# Mutating a minibinder against UPF0311 protein TK50_14375

The target is UPF0311 protein TK50_14375 from Actinomycetes.

Target sequence: MDLEFEARCTAQLKSPLMVGAGPMGIRMVFQVVEGELSGPRIKARVVGAGADWVLVGSDNWARMDVRAQFETEDGAVLYAQYHGLIEMNDATVRALAEGTPTEFTDHYFRITPRLETGGEGYEWVNQALFVGQGRFLPGLGLEYEIYRIV

Starting binder sequence: GLDDDERRVRQLLRYARIFYDYASRSDLDEEEREFPRQMYESFLELARILEEEIAAEARRRRR

This is the structural model for those sequences.
């Protein structure tokens, strides 16, 4: 089993809606303001509503639960749904607090995307499983490298 | 174990401190302070929840 690079994703989030600390952990909702997918087979932008329902546990790990949509340059709409796991350490905490970017090697930050579409030319995403790694960009930004499992 | 849980409490308090320090910057307005203050309070409360769990477990082991 191997990985093939499919796309780089960048996204910009809004300051979160704070649900706050409770028995389940710290719940936050980050709305996606804008974002792009760019790869050899996909070039697309975030469209419509999208958000991440993040939970930070007392084990110092953040768990992501995301839904978003992308429109390709030729008009197909890709639905994206994914979970993720982020190591909370000084680098990730400073990224959230101060907007300091991170490198991929500063933390464990992994995502498991699923993509769906009825768009002609993109049907292959419906029969693929994806993984990715992430890092923080300035100002509540994110960058993912997304791979297809082959 | 108990050492792992105590380490996690210290980590949560350290993260709360990072947000507290940022929220205390003189160059922020009140709207800009809202998110880091909420994060400070949230990490502090999560640390208190974990401390209570540690204390409850310690009481059970004495029985």

All structures and binding outcomes here are computer predictions, not measurements.

## Round 1: L12Y and F19W

Following L12Y and F19W, the predicted complex is far less stable than with the starting design, which remains our reference, the best design so far. The binder's Leu12 rests against target Ser58 and Asn60, whereas Tyr12 keeps only Asn60, and neighbouring Gln11 loses its hydrogen bond to that residue. Trp19 meets target Val93, Leu96 and Ala97 just as Phe19 does. Crowding near Asn60 is plausible, though either larger ring could be responsible.

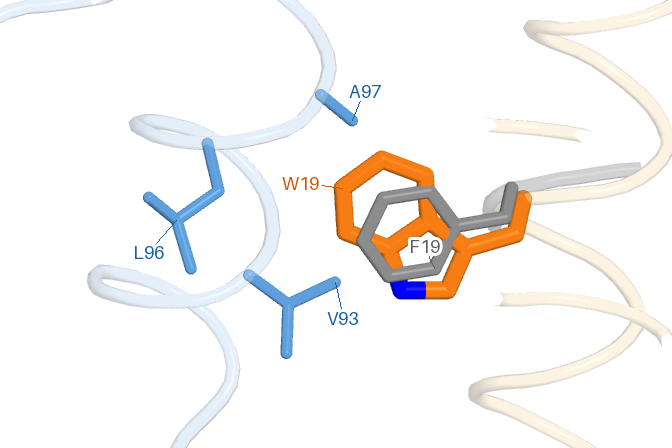
F19W beside target Val93, Leu96 and Ala97, with the old side chain gray, the new one orange and target residues blue. Throughout, dashed lines are the polar contacts of just the one model drawn; the text follows the consensus of the predictions, so the two can differ.

## Round 2: F35W and S42G

If the binder is given F35W and S42G, it is expected to bind much as before, so neither is kept. Trp35 retains target Pro16 and Met18 and adds Ser15. Ser42 lies against target Ile26, which Gly42 only grazes. The effects may both be small, or they may cancel.

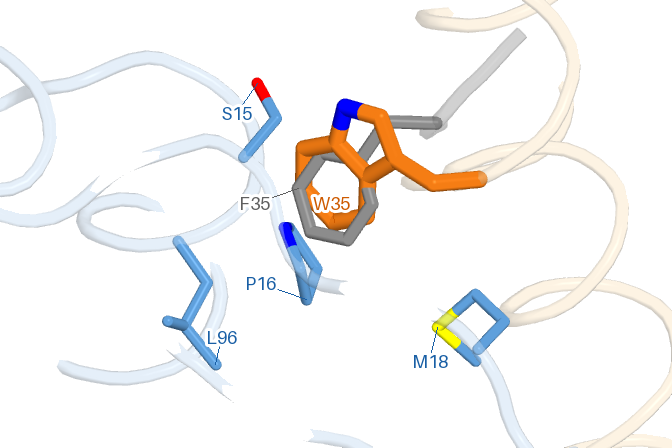
F35W with target Ser15, Pro16, Met18 and Leu96.

## Round 3: R14Y and M39P

If R14Y and M39P are applied, predicted binding drops sharply, and both are discarded. In the reference, Arg14 forms a salt bridge with target Asp90, and Met39 touches target Met18 and Met28. The mutant cannot be placed reliably on the target. Proline is the natural suspect, since it lacks the backbone NH needed for hydrogen bonding within the binder's second helix.

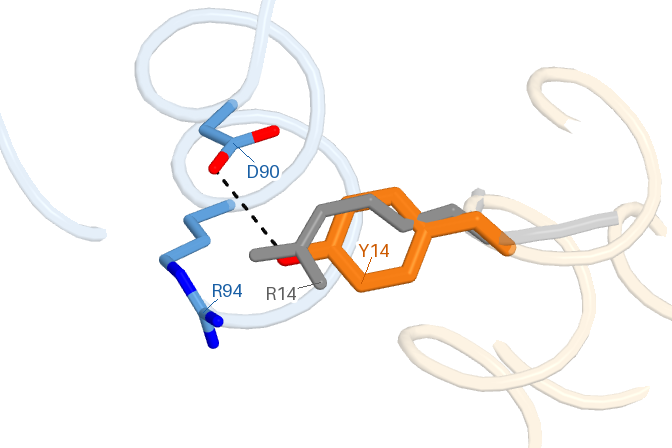
R14Y with target Asp90 and Arg94.

## Round 4: F35L and I49V

With F35L and I49V engineered in, the target is predicted to find the binder an essentially unchanged partner, and the reference stands. Leu35 covers target Pro16 and Met18 as Phe35 does, suggesting that this nonpolar patch does not require an aromatic ring. The shorter Val49 loses only a faint contact with target Gly22.

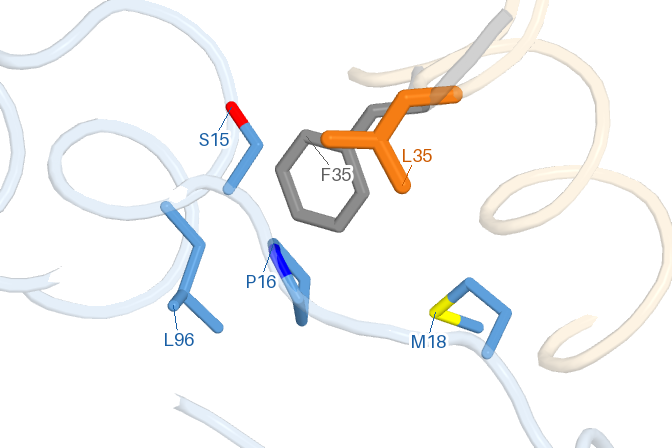
F35L with target Ser15, Pro16, Met18 and Leu96.

## Round 5: Y15M and Y22K

Against the target, Y15M and Y22K make for a binder of similar predicted strength, and are not adopted. The binder's Tyr15 touches target Asn60, Met88, Asn89 and Val93 and hydrogen bonds to the Met88 backbone; Met15 keeps only Val93. Lys22 trades packing against target Ala97 and Glu98 for a salt bridge to Glu98, and binder Arg25 forms another. These charge pairs may offset the lost packing.

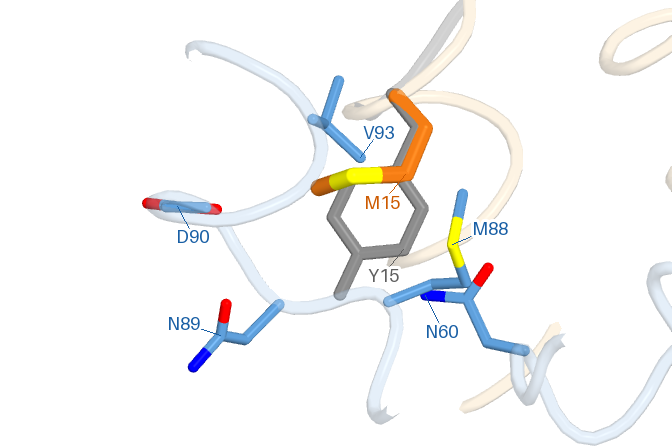
Y15M with target Asn60, Met88, Asn89, Asp90 and Val93.

## Round 6: Q38F and L46H

The thing to know about Q38F and L46H is that together they weaken the predicted interaction, so both are dropped. Phe38 extends beyond Gln38's contact with target Met18 to Gly20, Ile26 and Met28. His46 keeps target Ile26 but exchanges Ser58 for Gly25. Meanwhile, binder Met39 loses target Met18, and binder Phe43 loses target Val56. The new contacts may come at the expense of better-fitting ones.

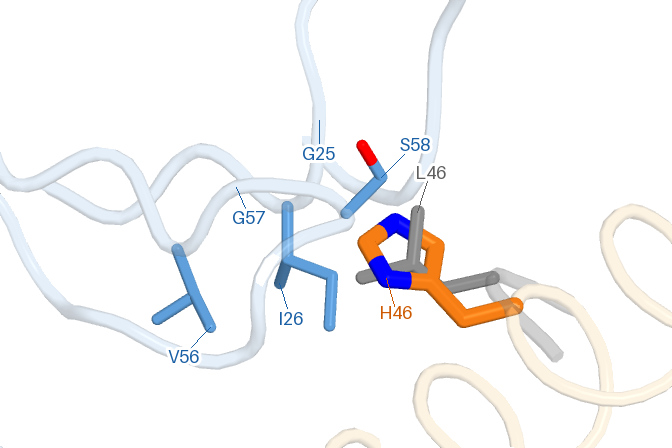
L46H with target Gly25, Ile26, Val56, Gly57 and Ser58.

## Round 7: R14Y and Y22M

Following R14Y and Y22M, the modelled complex is about equally stable, leaving the reference in place. Tyr14 replaces the salt bridge to target Asp90 with a hydrogen bond and packing, while Met22 preserves contact with target Ala97 and Glu98. Tolerance of R14Y here strengthens the suspicion that proline causes the loss in round 3.

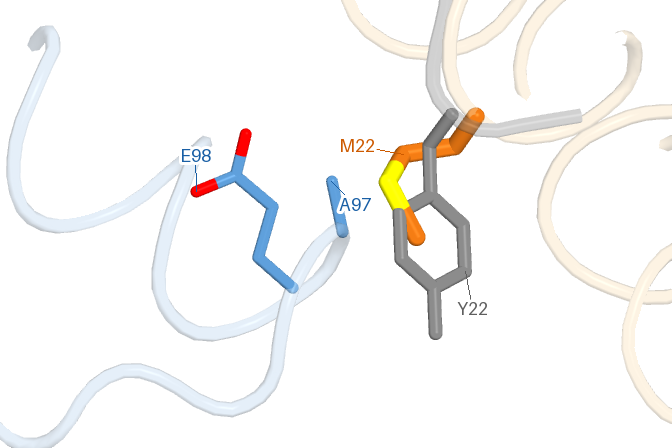
Y22M with target Ala97 and Glu98.

## Round 8: R14H and S42K

Given R14H and S42K, the binder is expected to bind far worse, and the pair is rejected. No dependable bound arrangement emerges, so there are no new contacts to explain the loss. The reference's Ser42 sits against target Ile26, where a long, charged lysine may fit poorly, although the salt bridge from binder Arg14 is also removed.

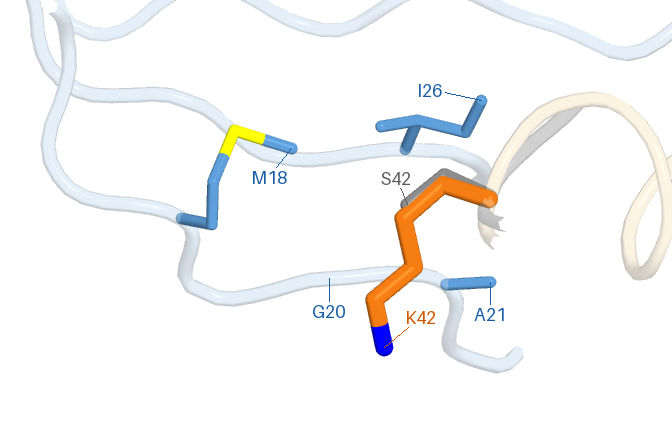
S42K with target Met18, Gly20, Ala21 and Ile26.

## Round 9: R14Q and E45R

If R14Q and E45R are applied, computed binding goes down, so neither stays. Gln14 offers target Asp90 a neutral hydrogen bond in place of a salt bridge. Arg45 touches target Ala21 as Glu45 does, but reverses the charge. Since round 7 tolerates losing that salt bridge, the reversal may matter, though the contacts do not show how.

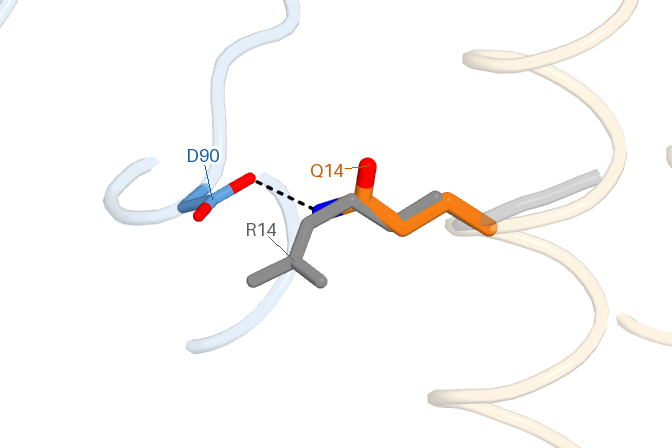
R14Q with target Asp90.

## Round 10: R14H and F43Y

With R14H and F43Y built in, the binder is predicted to be about as tight a partner as the reference, which stands. His14 hydrogen bonds to target Asp90. Tyr43 keeps target Ile26, leaves Val56 and hydrogen bonds to Asn60, while binder Gln11 loses its own bond there, possibly an even trade. Histidine's acceptance here points toward S42K as the problem in round 8.

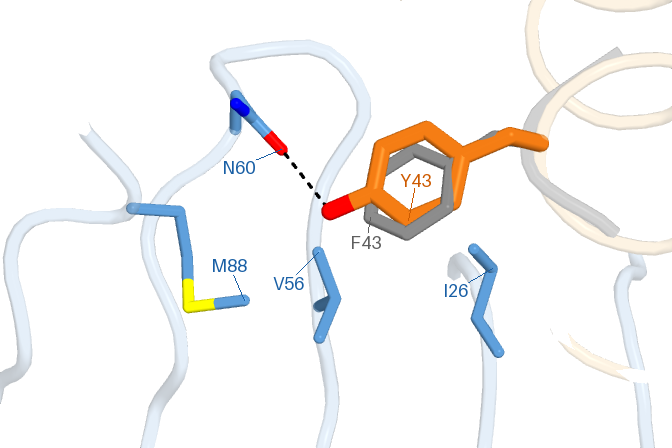
F43Y with target Ile26, Val56, Asn60 and Met88.

## Round 11: L12P and R14K

Against the target, L12P and R14K make for a worse predicted binder and are set aside. Lys14 preserves the salt bridge to target Asp90, but Pro12 loses leucine's hold on target Ser58 and Asn60. Lost packing and a disturbed first helix make proline the likelier cause.

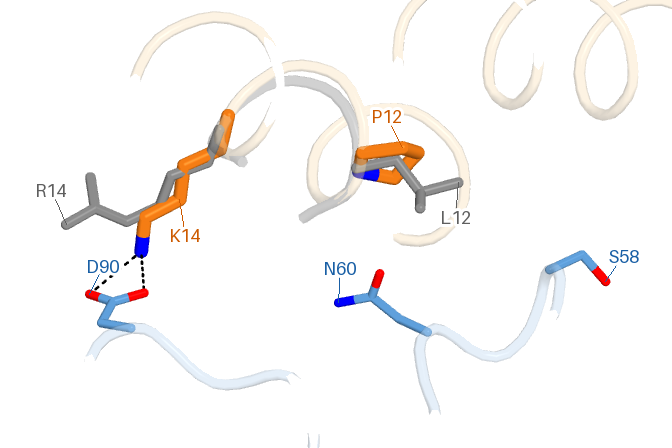
L12P and R14K with target Ser58, Asn60 and Asp90.

## Round 12: R8K and L12V

The point about R8K and L12V is that they weaken the modelled interaction, so the reference holds. Arg8 brushes target Ser58, Asp59 and Asn60, whereas Lys8 makes no lasting contact. Val12 loses target Ser58 and scarcely reaches Asn60. Both swaps look conservative, but valine is shorter than leucine and less comfortable in a helix, which may explain the cost.

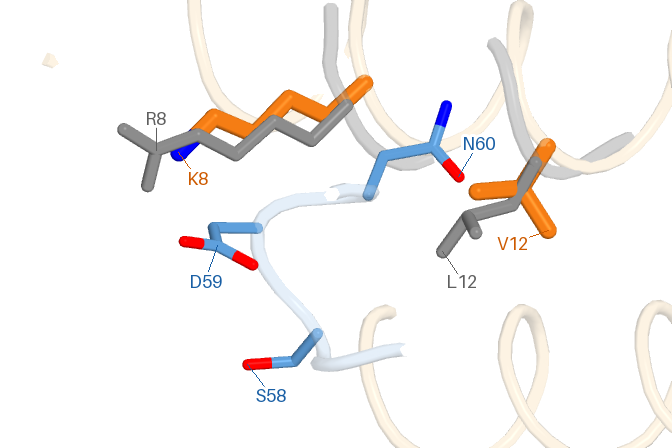
R8K and L12V with target Ser58, Asp59 and Asn60.

## Round 13: L12D and L50F

Following L12D and L50F, the predicted complex is less stable, and neither is retained. Asp12 exchanges leucine's packing for a hydrogen bond to target Asn60. Phe50 meets target Ser58 more fully than Leu50 does, while binder Phe43 loses target Val56. The new hydrogen bond may not repay the cost of drawing a carboxylate out of water.

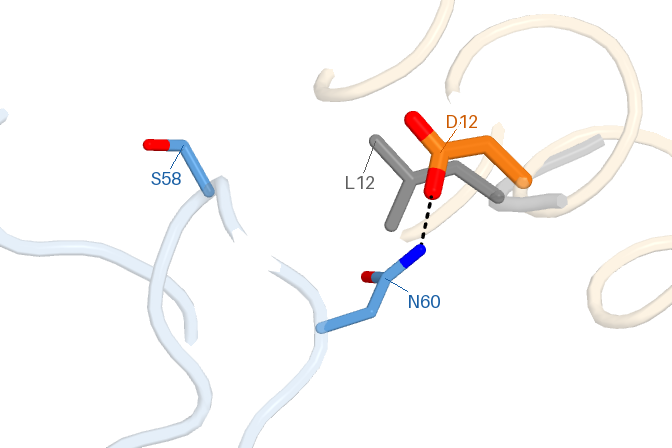
L12D with target Ser58 and Asn60.

## Round 14: L12R and Y15L

If the binder is given L12R and Y15L, it is expected to bind far worse, so both are discarded. Arg12 replaces packing with hydrogen bonds to target Asn60 and the Ser58 backbone. Leu15 still touches target Met88 and Val93 but loses Asn60, Asn89 and tyrosine's hydrogen bond. Binder Leu46 also leaves target Ser58. Despite gains elsewhere, polar bonds again seem a poor substitute for Leu12's fit.

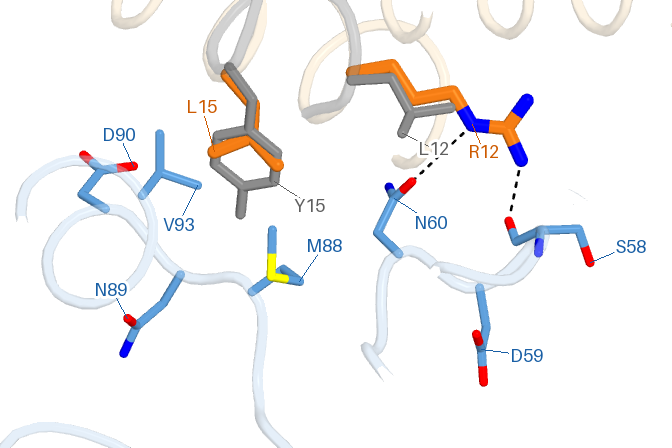
Y15L and L12R with target Ser58, Asp59, Asn60, Met88, Asn89, Asp90 and Val93.

## Round 15: R14H and Y15F

If R14H and Y15F are applied, predicted binding goes up, and this design becomes the reference. His14 replaces the salt bridge to target Asp90 with a hydrogen bond. Phe15 gives up the bond to the target's Met88 backbone but keeps its ring against Asn60, Met88, Asn89 and Val93. Binder Arg8 also settles against target Asp59, as it does in several rejected designs.

Perhaps the ring is easier to bury without its hydroxyl. R14H brings no gain in its earlier pairings, which hints at Y15F, but neither is tested alone.

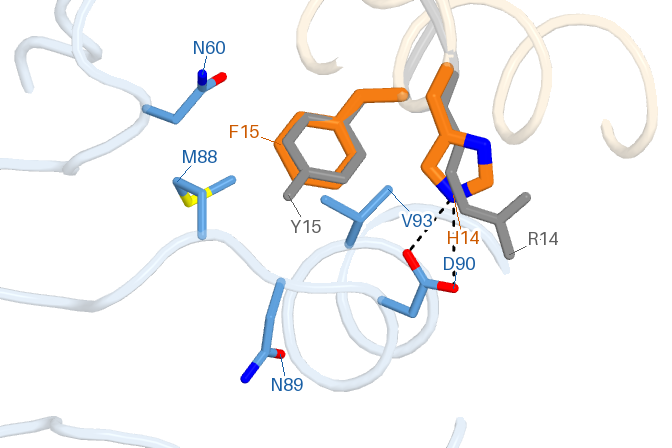
Y15F and R14H with target Asn60, Met88, Asn89, Asp90 and Val93.

## Round 16: R8N and Q11K

If R8N and Q11K are engineered into the new reference, the target is predicted to find it a tighter partner, and both are carried forward. Asn8 keeps the contact with target Asp59 and adds hydrogen bonds to Asn60, through both side chain and backbone. Lys11 lies against Asn60 as Gln11 does. The short amide plausibly anchors this target loop, although lysine's charge near an acidic stretch could also contribute.

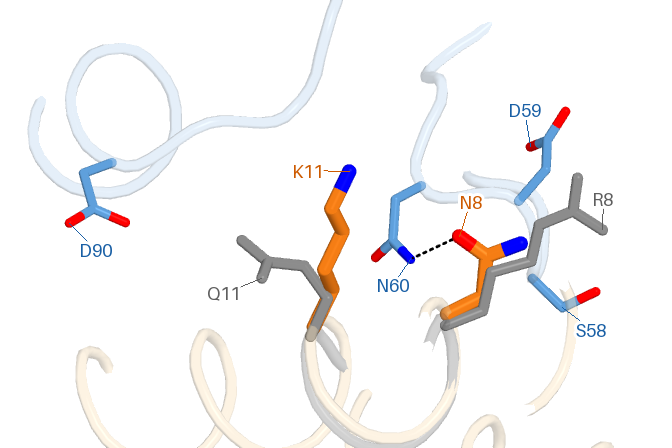
R8N and Q11K with target Ser58, Asp59, Asn60 and Asp90.

## Round 17: L46K and R61Q

Against the target, L46K and R61Q make for a far worse predicted binder, and neither is kept. The reference's Leu46 nestles against target Gly25, Ile26 and Ser58, whereas Lys46 only hydrogen bonds to the Gly57 backbone. Binder Asn8 also loses its hold on target Asp59 and Asn60. Binder position 61 has no stable target contact before or after, so a charge in leucine's place is the likelier cause.

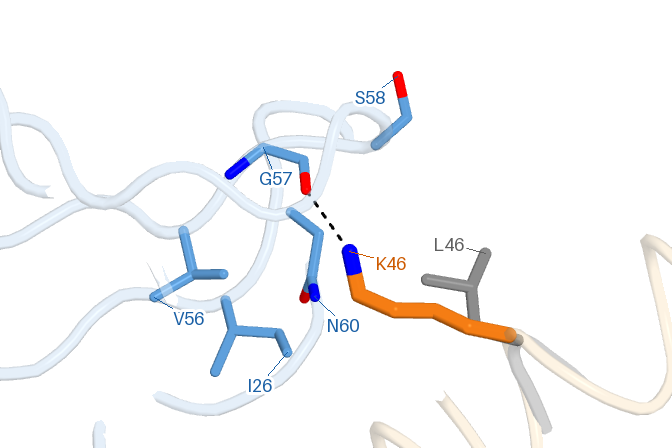
L46K, with the old binder laid onto the new pose, beside target Ile26, Val56, Gly57, Ser58 and Asn60.

## The design with R8N, Q11K, R14H and Y15F

The best design comes from round 16. It is predicted to bind far better than the start, with a confidently modelled interface.

Final binder sequence: GLDDDERNVRKLLHFARIFYDYASRSDLDEEEREFPRQMYESFLELARILEEEIAAEARRRRR

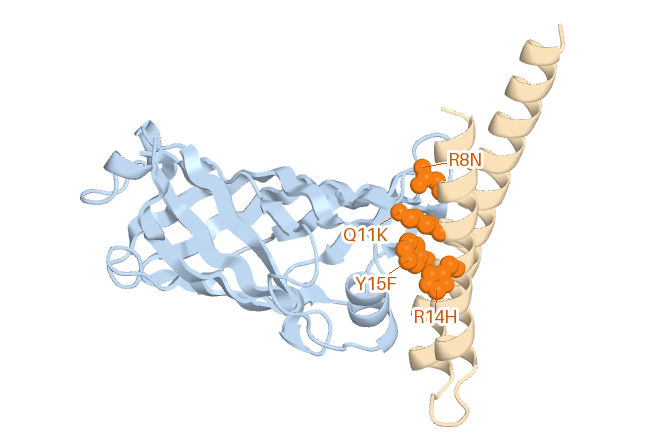
The final complex, with the target pale blue, the binder pale orange and side chains that differ from the start as orange spheres.

## What this target wants from a binder

On the binder's first helix, the predictions favor a close fit around target Ser58 to Asn60: a short hydrogen-bonding Asn8, accompanied by Lys11, and a nonpolar Leu12. They also favor aromatic Phe15 against target Met88 and Val93, paired with His14 bonding to Asp90, where a salt bridge appears optional. Binder Ile18 and Phe19 cover the target helix around Val93, while position 22 accepts either packing or a salt bridge at target Glu98.

On the second helix, the favored design sets nonpolar Met39 against target Met18 and Met28, and Phe43 and Leu46 around target Ile26. Position 42 seems best kept small. Position 35 accepts several large nonpolar side chains, and position 43 tolerates tyrosine.

The predictions disfavor proline within either helix, replacing Leu12, lysine at 42, and polar or charged residues at 46. Because the mutations come in pairs, these assignments remain inferences. The recurring pattern is that new hydrogen bonds accompany better predicted binding only when the packing of Leu12 and Leu46 is preserved.